# Mutating a minibinder against a molybdopterin synthase sulfur carrier subunit

Target, the molybdopterin synthase sulfur carrier subunit from an Acidobacteriota bacterium: MATDIVVEIVLFARIREVCDHKGHISVQVTDGARPVECFEVLCERFPGVRQFRSTLAVAVNEEYSDWEHVLCAGDVLSFIPPVSGG

Starting binder, 91 residues: SIADLFQRIDDAPSRDEAADLVGEFVPMMGEVYEEIDDLKRLVRGDAELLAIVGRVEKTWDNLRRGNDPSNNGDAAMNVRLALRAIRKAQQ

The predicted pose of the binder on its target:
Amino acid sequence: MATDIVVEIVLFARIREVCDHKGHISVQVTDGARPVECFEVLCERFPGVRQFRSTLAVAVNEEYSDWEHVLCAGDVLSFIPPVSGG
Amino acid sequence: SIADLFQRIDDAPSRDEAADLVGEFVPMMGEVYEEIDDLKRLVRGDAELLAIVGRVEKTWDNLRRGNDPSNNGDAAMNVRLALRAIRKAQQ
Repeated sequence: MATDIVVEIVLFARIREVCDHKGHISVQVTDGARPVECFEVLCERFPGVRQFRSTLAVAVNEEYSDWEHVLCAGDVLSFIPPVSGG
Repeated sequence: SIADLFQRIDDAPSRDEAADLVGEFVPMMGEVYEEIDDLKRLVRGDAELLAIVGRVEKTWDNLRRGNDPSNNGDAAMNVRLALRAIRKAQQ
């Protein structure tokens, strides 16, 4: 059986607003999971996050990545919404 | 050579220190926009990299308007992401 890993999610702007203004959160997912699994765990905790799914870019360990990336324990994941304002 | 404000943000040892540098650079918008223009010229012809630099520009536009200071961290992260994407493309 695959073991669980912990992934840290850094929360940006509007996503922070729907996550009780947290700057980051840790989620537990199966080893070998992809960003979508982390996103679903985040949505279970903060349902308002789901509204951003189609507009988010993904970054892993401070580099742009995609929804296909295979995650490892200790990875830092970011969901990057479009910049608003201006 | 370039006074590399963005490189200082990328070199910062933590997200909080990178955000502090953004705050330090807000009064230096002329220099910041020169660096953004330099990046746009460097990545001309690469639509994906231009979009990434565009995100950087927009976060600094928001900072110029005097918006929420929590945006300093977002701006710092967008700078770090952009420089790393450009560096990877140059390899």

The site on the target includes a strand carrying Glu8 and Val10, the stretch from Phe12 to Glu17, a loop from Asn61 to Tyr64, and the C-terminal segment from Ile80 onward. The starting binder meets it mainly with helices 4 and 5. All structures and binding outcomes here come from computation, and none is measured. Each design is compared with the baseline, the best design up to that point.

## Design 1: N78D

It seems that N78D, placed in the starting binder, favors predicted binding. Asn78, in binder helix 5, only grazes target Phe12, Tyr64 and Ile80, whereas Asp78 rests against Phe12. The side chains are nearly the same size and no salt bridge appears, so the contacts leave the benefit of the charge unexplained. N78D enters the baseline.

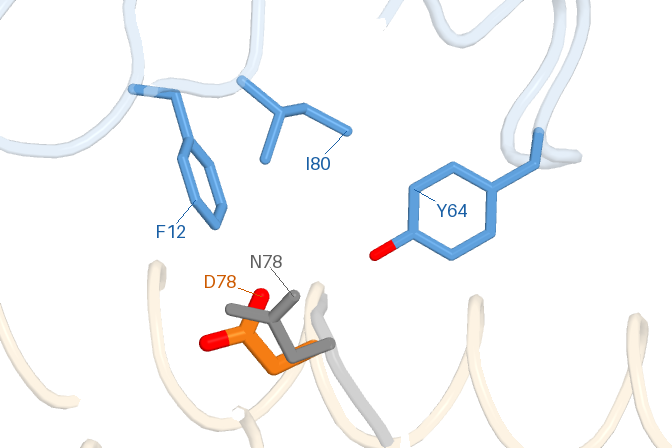
N78D with target Phe12, Tyr64 and Ile80, showing the old side chain in gray, the new one in orange and target residues in blue. Throughout, dashed lines are the polar contacts of just the one model drawn; a bond that most other predictions lack is treated as absent in the text.

## Design 2: D37A/S70N

D37A/S70N versus the baseline: stronger predicted binding. Position 37, in helix 3, has no lasting target contact with either residue. In the binder loop before helix 5, Ser70 brushes target Arg16, while Asn70 brushes Ala13 and Val83.

The clearer change is next door, where binder Pro69 now lies against target Ala13 and Glu17 and forms a backbone hydrogen bond to Arg16. A better seated loop may explain the gain, though neither mutation can be credited alone. Both are kept.

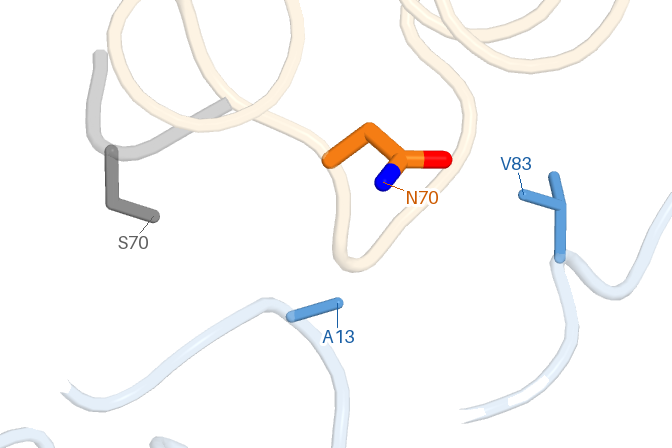
S70N in an overlay of the two designs, with target Ala13 and Val83.

## Design 3: R55K

The predicted consequence of R55K for complex formation is a large loss. Arg55, in helix 4, hydrogen-bonds to the backbone of target Pro81 and leans on Val83. With lysine, no reliable binding pose emerges. The positive charge is preserved, so the position probably depends on arginine's longer reach and its flat guanidinium group, a versatile hydrogen-bond donor. Arg55 stays.

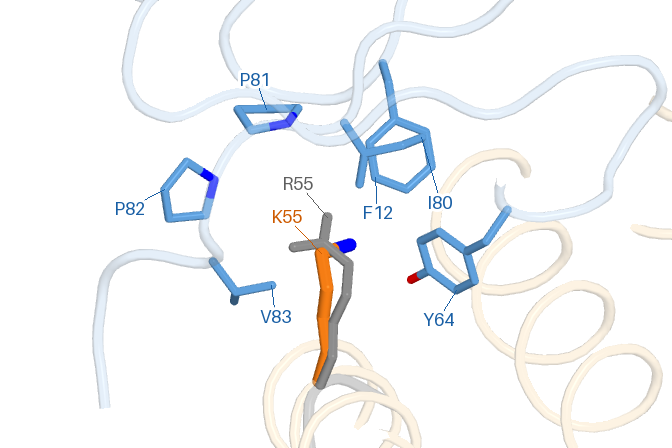
R55K in an overlay of the two designs, with target Pro81, Pro82 and Val83.

## Design 4: P69S/L81F/R84E

P69S/L81F/R84E appears highly unfavorable to predicted binding, and the complex cannot be placed with confidence. In the baseline, Pro69 sits against target Ala13, Arg14 and Glu17. In helix 5, Leu81 lies along target Glu62, Glu63 and Tyr64, and Arg84 forms a salt bridge with Glu62.

Serine loosens the loop, phenylalanine adds bulk, and glutamate puts a negative charge beside an acidic patch. Any of these could be responsible, and none is kept.

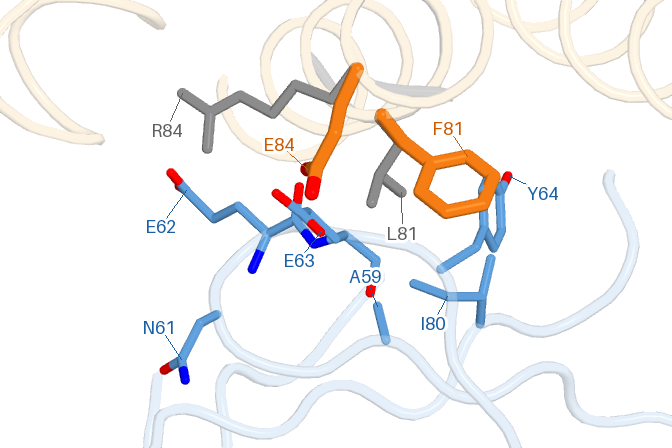
L81F and R84E in an overlay of the two designs, with target Glu62, Glu63 and Tyr64.

## Design 5: D78A/L81K

Against the baseline, D78A/L81K gives much weaker predicted binding, with no dependable pose. Alanine shortens the side chain that meets target Phe12. Lysine at 81 might seem suited to target Glu62 and Glu63, but leucine probably serves as a nonpolar surface against these residues and Tyr64. The two effects cannot be separated, and both mutations are dropped.

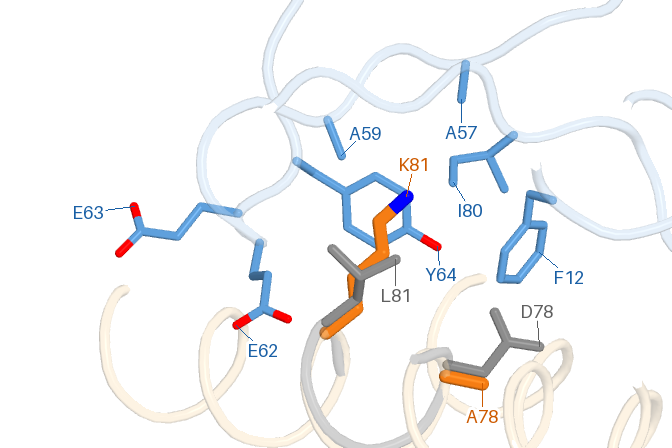
D78A and L81K in an overlay of the two designs, with target Phe12, Glu62, Glu63 and Tyr64.

## Design 6: R15I

For R15I, the computed effect on complex formation is a loss. Arg15, in helix 2, forms a salt bridge with target Glu8 and rests on Val10. Isoleucine, shorter and uncharged, keeps neither contact. Binder Pro69 also loses its hold on target Ala13, Arg16 and Glu17, which suggests that Arg15 helps set the orientation of the whole binder. The baseline is unchanged.

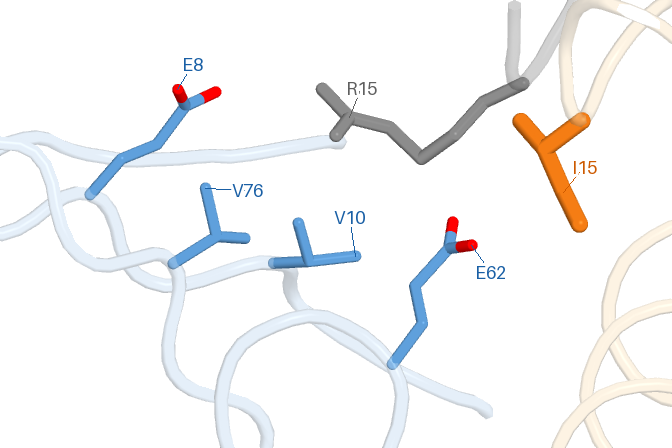
R15I with target Glu8, Val10, Glu62 and Val76.

## Design 7: I52V/L81A

It seems that I52V/L81A strongly disfavors binding in the prediction, leaving the pose uncertain. Ile52 in helix 4 and Leu81 in helix 5 both contact target Tyr64. Trimming the two together plausibly removes too much nonpolar surface around that ring, although the share of each is unknown. Neither mutation is retained.

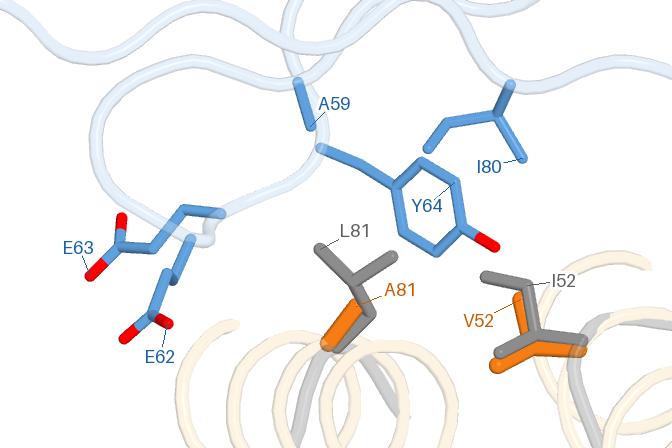
I52V and L81A in an overlay of the two designs, with target Glu62, Glu63 and Tyr64.

## Design 8: R15K/D74F

R15K/D74F versus the baseline: far weaker computed binding. Lys15 only skims the target and lacks the bridge to Glu8. Asp74, in helix 5, contacts target Phe12 and Ala13, hydrogen-bonds to the Ala13 backbone and pairs with Arg16. Phe74 gives up those polar bonds and lies against Phe12, Ile80 and Pro81.

Binder Met77 and Leu81 gain contact with target Ile80, while Pro69 loses its grip. The extra nonpolar packing apparently cannot make up for what the pair removes, and the design is set aside.

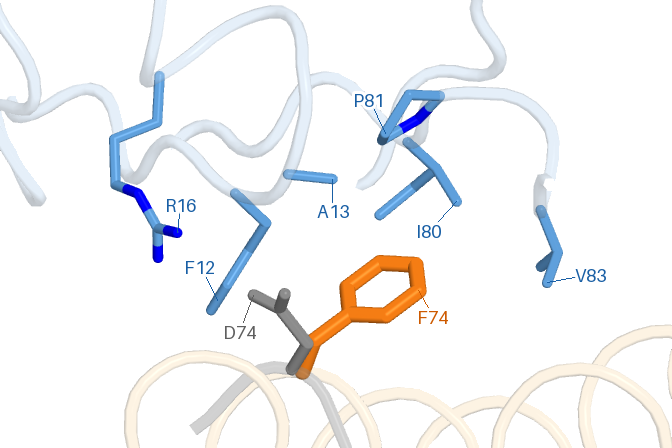
D74F with target Phe12, Ala13, Arg16, Ile80 and Pro81.

## Design 9: R15E/R65Y/R84Q

The modelled consequence of R15E/R65Y/R84Q is a large loss of binding, without a credible pose. Glu15 puts a like charge where arginine pairs with target Glu8, and neutral Gln84 cannot form the salt bridge to Glu62. Arg65, in helix 4, has no persistent target contact to lose. The two missing charge pairs are the likeliest cause, but neither is isolated here. All three arginines remain.

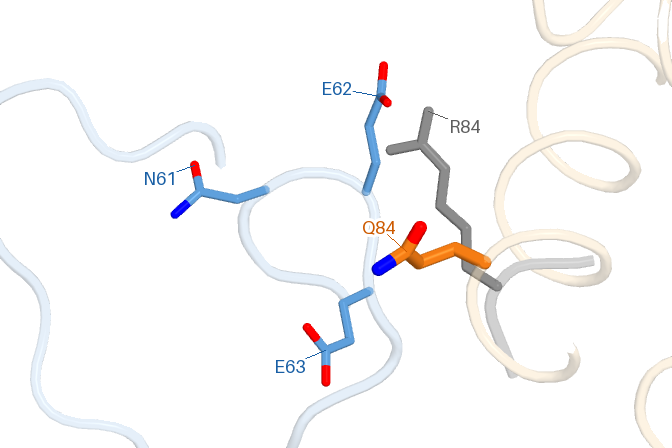
R84Q with target Asn61, Glu62 and Glu63.

## Design 10: R55Y/M77L

Placed in the baseline, R55Y/M77L looks very unfavorable to predicted binding, and no pose is well defined. A rigid tyrosine is unlikely to reproduce the hydrogen bond from Arg55 to target Pro81. Met77, in helix 5, spans target Phe12 and Glu62, which a shorter, branched leucine may do less well. Since R55K alone is also very costly, position 55 could account for the result. Both mutations are discarded.

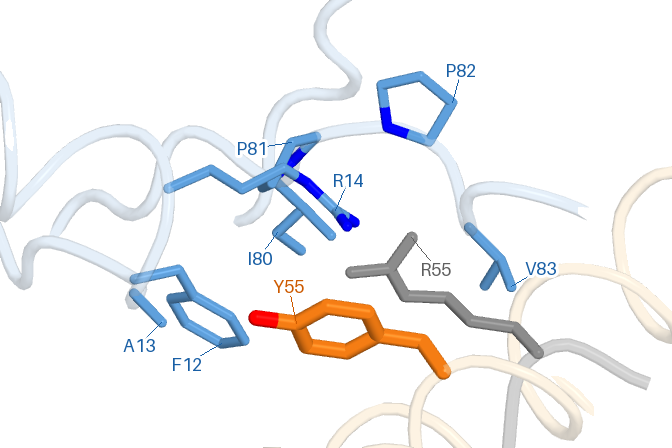
R55Y with target Phe12, Ile80, Pro81 and Val83.

## Design 11: I9V/D38E/D68E

Compared with the baseline, I9V/D38E/D68E is predicted to bind more strongly. Positions 9 in helix 1 and 38 in helix 3 make no regular target contact before or after. Asp68, in the loop beside Pro69, makes none either, and Glu68 just reaches target Glu17. A faint contact between like charges does not explain the gain, which may arise within the binder. All three mutations join the baseline.

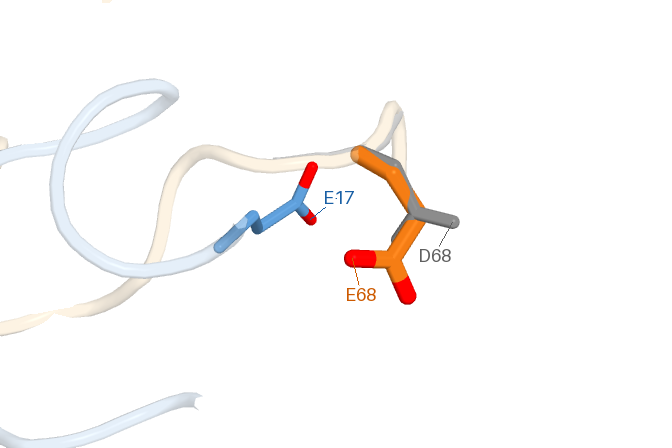
D68E with target Glu17.

## Design 12: T59S/P69R

T59S/P69R has a large predicted cost for complex formation. Position 59, in helix 4, only grazes target Val83 as either threonine or serine. Arg69 keeps none of proline's contacts with target Ala13, Arg14 and Glu17, and the backbone hydrogen bond to Arg16 disappears. Proline's ring probably holds the loop in a shape that fits this surface, though T59S may also contribute. Neither is carried forward.

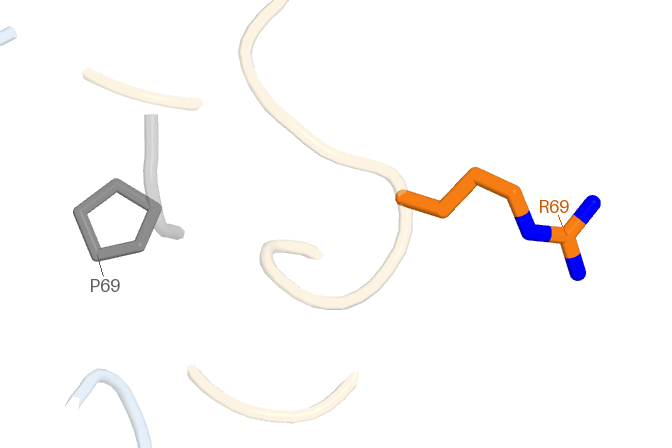
P69R in an overlay of the two designs, with no target residue near enough to be drawn.

## Design 13: R55Q/R80I

It seems that R55Q/R80I is very detrimental to modelled binding, with no trustworthy pose. Glutamine can donate hydrogen bonds but is shorter than arginine and may not reach the backbone of target Pro81. In helix 5, isoleucine cannot replace the salt bridge from Arg80 to target Glu62. The result fits a need for arginine at 55 and leaves the separate weight of Arg80 open. The baseline stands.

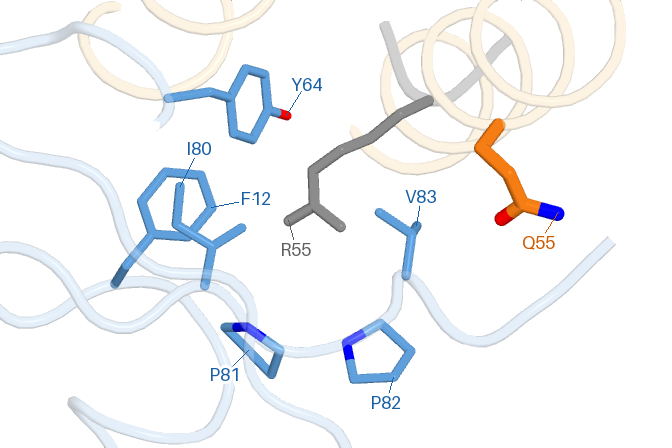
R55Q in an overlay of the two designs, with target Pro81, Pro82 and Val83.

## Design 14: N71Q

N71Q versus the baseline: weaker predicted binding. Asn71, in the binder loop, has only a glancing contact with target Arg16, and Gln71 has no consistent contact. Binder Asn70 now meets Arg16, while Pro69 loses its packing against target Ala13 and Arg14 and its hydrogen bond to Arg16. One extra methylene appears to rearrange the loop, so a residue with little direct contact can still matter. Asn71 stays.

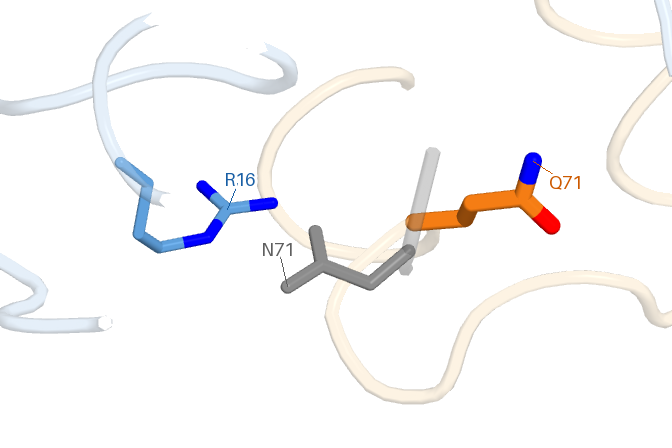
N71Q with target Arg16.

## Design 15: K58Q/E68W/L81Y

The expected consequence of K58Q/E68W/L81Y for binding is a large loss, and the pose is unresolved. Lys58, in helix 4, rests on target Val83, and Glu68 sits at the edge of the interface near Glu17. Leu81 by now contacts target Ile80 as well as Glu62, Glu63 and Tyr64. Tyrosine may crowd that space, and tryptophan may disturb the loop, but the causes cannot be told apart. None of the three is adopted.

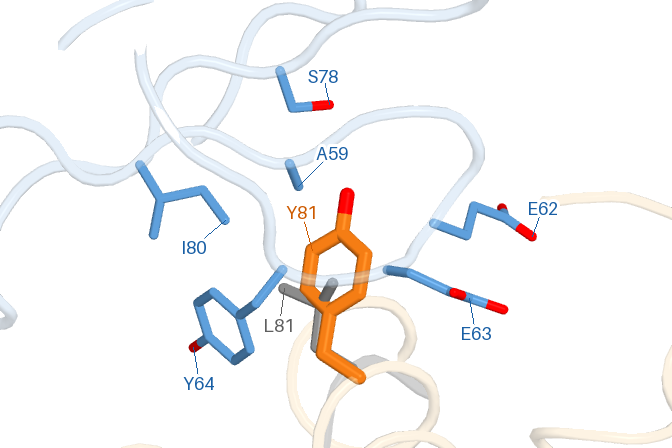
L81Y in an overlay of the two designs, with target Glu62, Glu63, Tyr64 and Ile80.

## Design 16: R15K/P69G

R15K/P69G appears strongly unfavorable to computed binding. Lys15 again misses the salt bridge to target Glu8 and merely brushes Glu62. Gly69 stays near target Ala13, Arg14, Arg16 and Glu17 but loses the close packing and the hydrogen bond. Glycine has neither proline's ring surface nor its rigidity, so two separate anchors probably weaken together. Both mutations are left out.

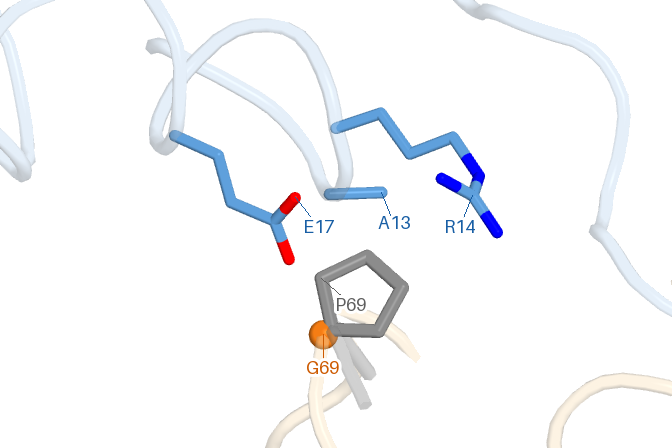
P69G with target Ala13, Arg14 and Glu17.

## Design 17: L81S

L81S relative to the baseline: much weaker predicted binding, with no convincing pose. This mutation tests position 81 alone. A small, polar serine cannot fill the space that leucine occupies among target Glu62, Glu63, Tyr64 and Ile80. Together with the designs containing Phe, Lys, Ala or Tyr here, this suggests that the position needs a medium-sized aliphatic side chain. Leu81 stays.

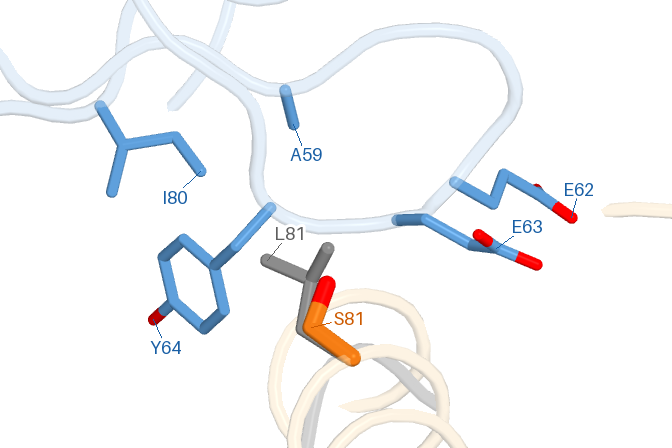
L81S in an overlay of the two designs, with target Glu62, Glu63, Tyr64 and Ile80.

## Design 18: M77Q/R80Q/R84N

For M77Q/R80Q/R84N, the predicted effect on complex formation is a large loss, and the binder cannot be positioned reliably. All three original residues face target Glu62 from helix 5. The neutral amides remove the charges that pair with it and make the side chain against target Phe12 polar. The group appears important, though its members cannot be ranked. The baseline is retained.

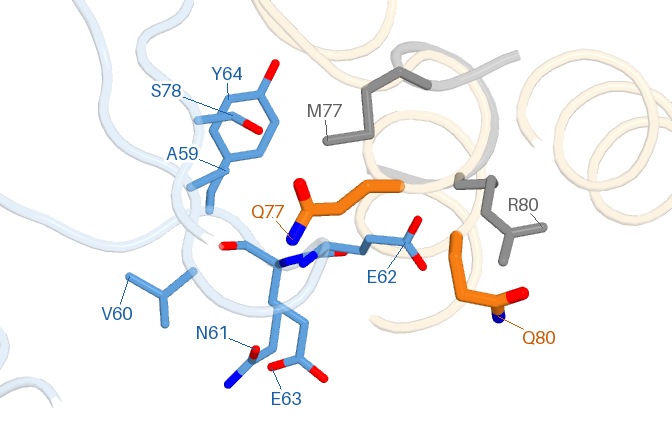
M77Q and R80Q in an overlay of the two designs, with target Asn61, Glu62, Glu63 and Tyr64.

## The final design

The best sequence overall is design 11: SIADLFQRVDDAPSRDEAADLVGEFVPMMGEVYEEIAELKRLVRGDAELLAIVGRVEKTWDNLRRGNEPNNNGDAAMDVRLALRAIRKAQQ

It carries I9V/D37A/D38E/D68E/S70N/N78D. Its predicted binding is far better than that of the starting binder, and its interface is modelled with confidence.

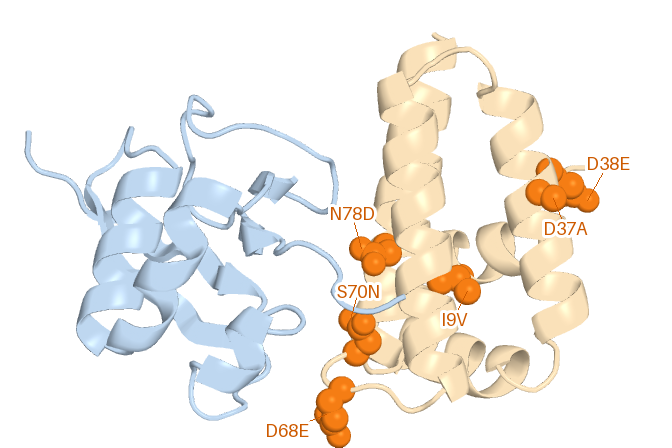
The final complex, with the target in pale blue, the binder in pale orange and side chains that differ from the start as orange spheres.

## What this target wants from a binder

The predictions favor arginine at binder positions 15 and 55, the first pairing with target Glu8 and the second bonding to the backbone of Pro81. They also favor leucine at 81, against the target's Glu62 to Tyr64 loop and Ile80. Single mutations support all three, as well as aspartate over asparagine at 78, beside target Phe12.

Evidence from combined mutations points to keeping Arg80 and Arg84 opposite target Glu62, Asp74 against Ala13 and Arg16, and nonpolar Met77 and Ile52 against Phe12 and Tyr64, respectively. Binder Lys58 and Asn62 complete the modelled interface at target Val83 and Ser84. The binder loop fares best with Pro69 seated on the target's Ala13 to Glu17 stretch and asparagine at 71.

The predictions argue against treating lysine as a substitute for arginine, removing charges that face the target's glutamates, changing the size or polarity of Leu81, and loosening the loop. The computed gains come from modest substitutions that leave these anchors in place.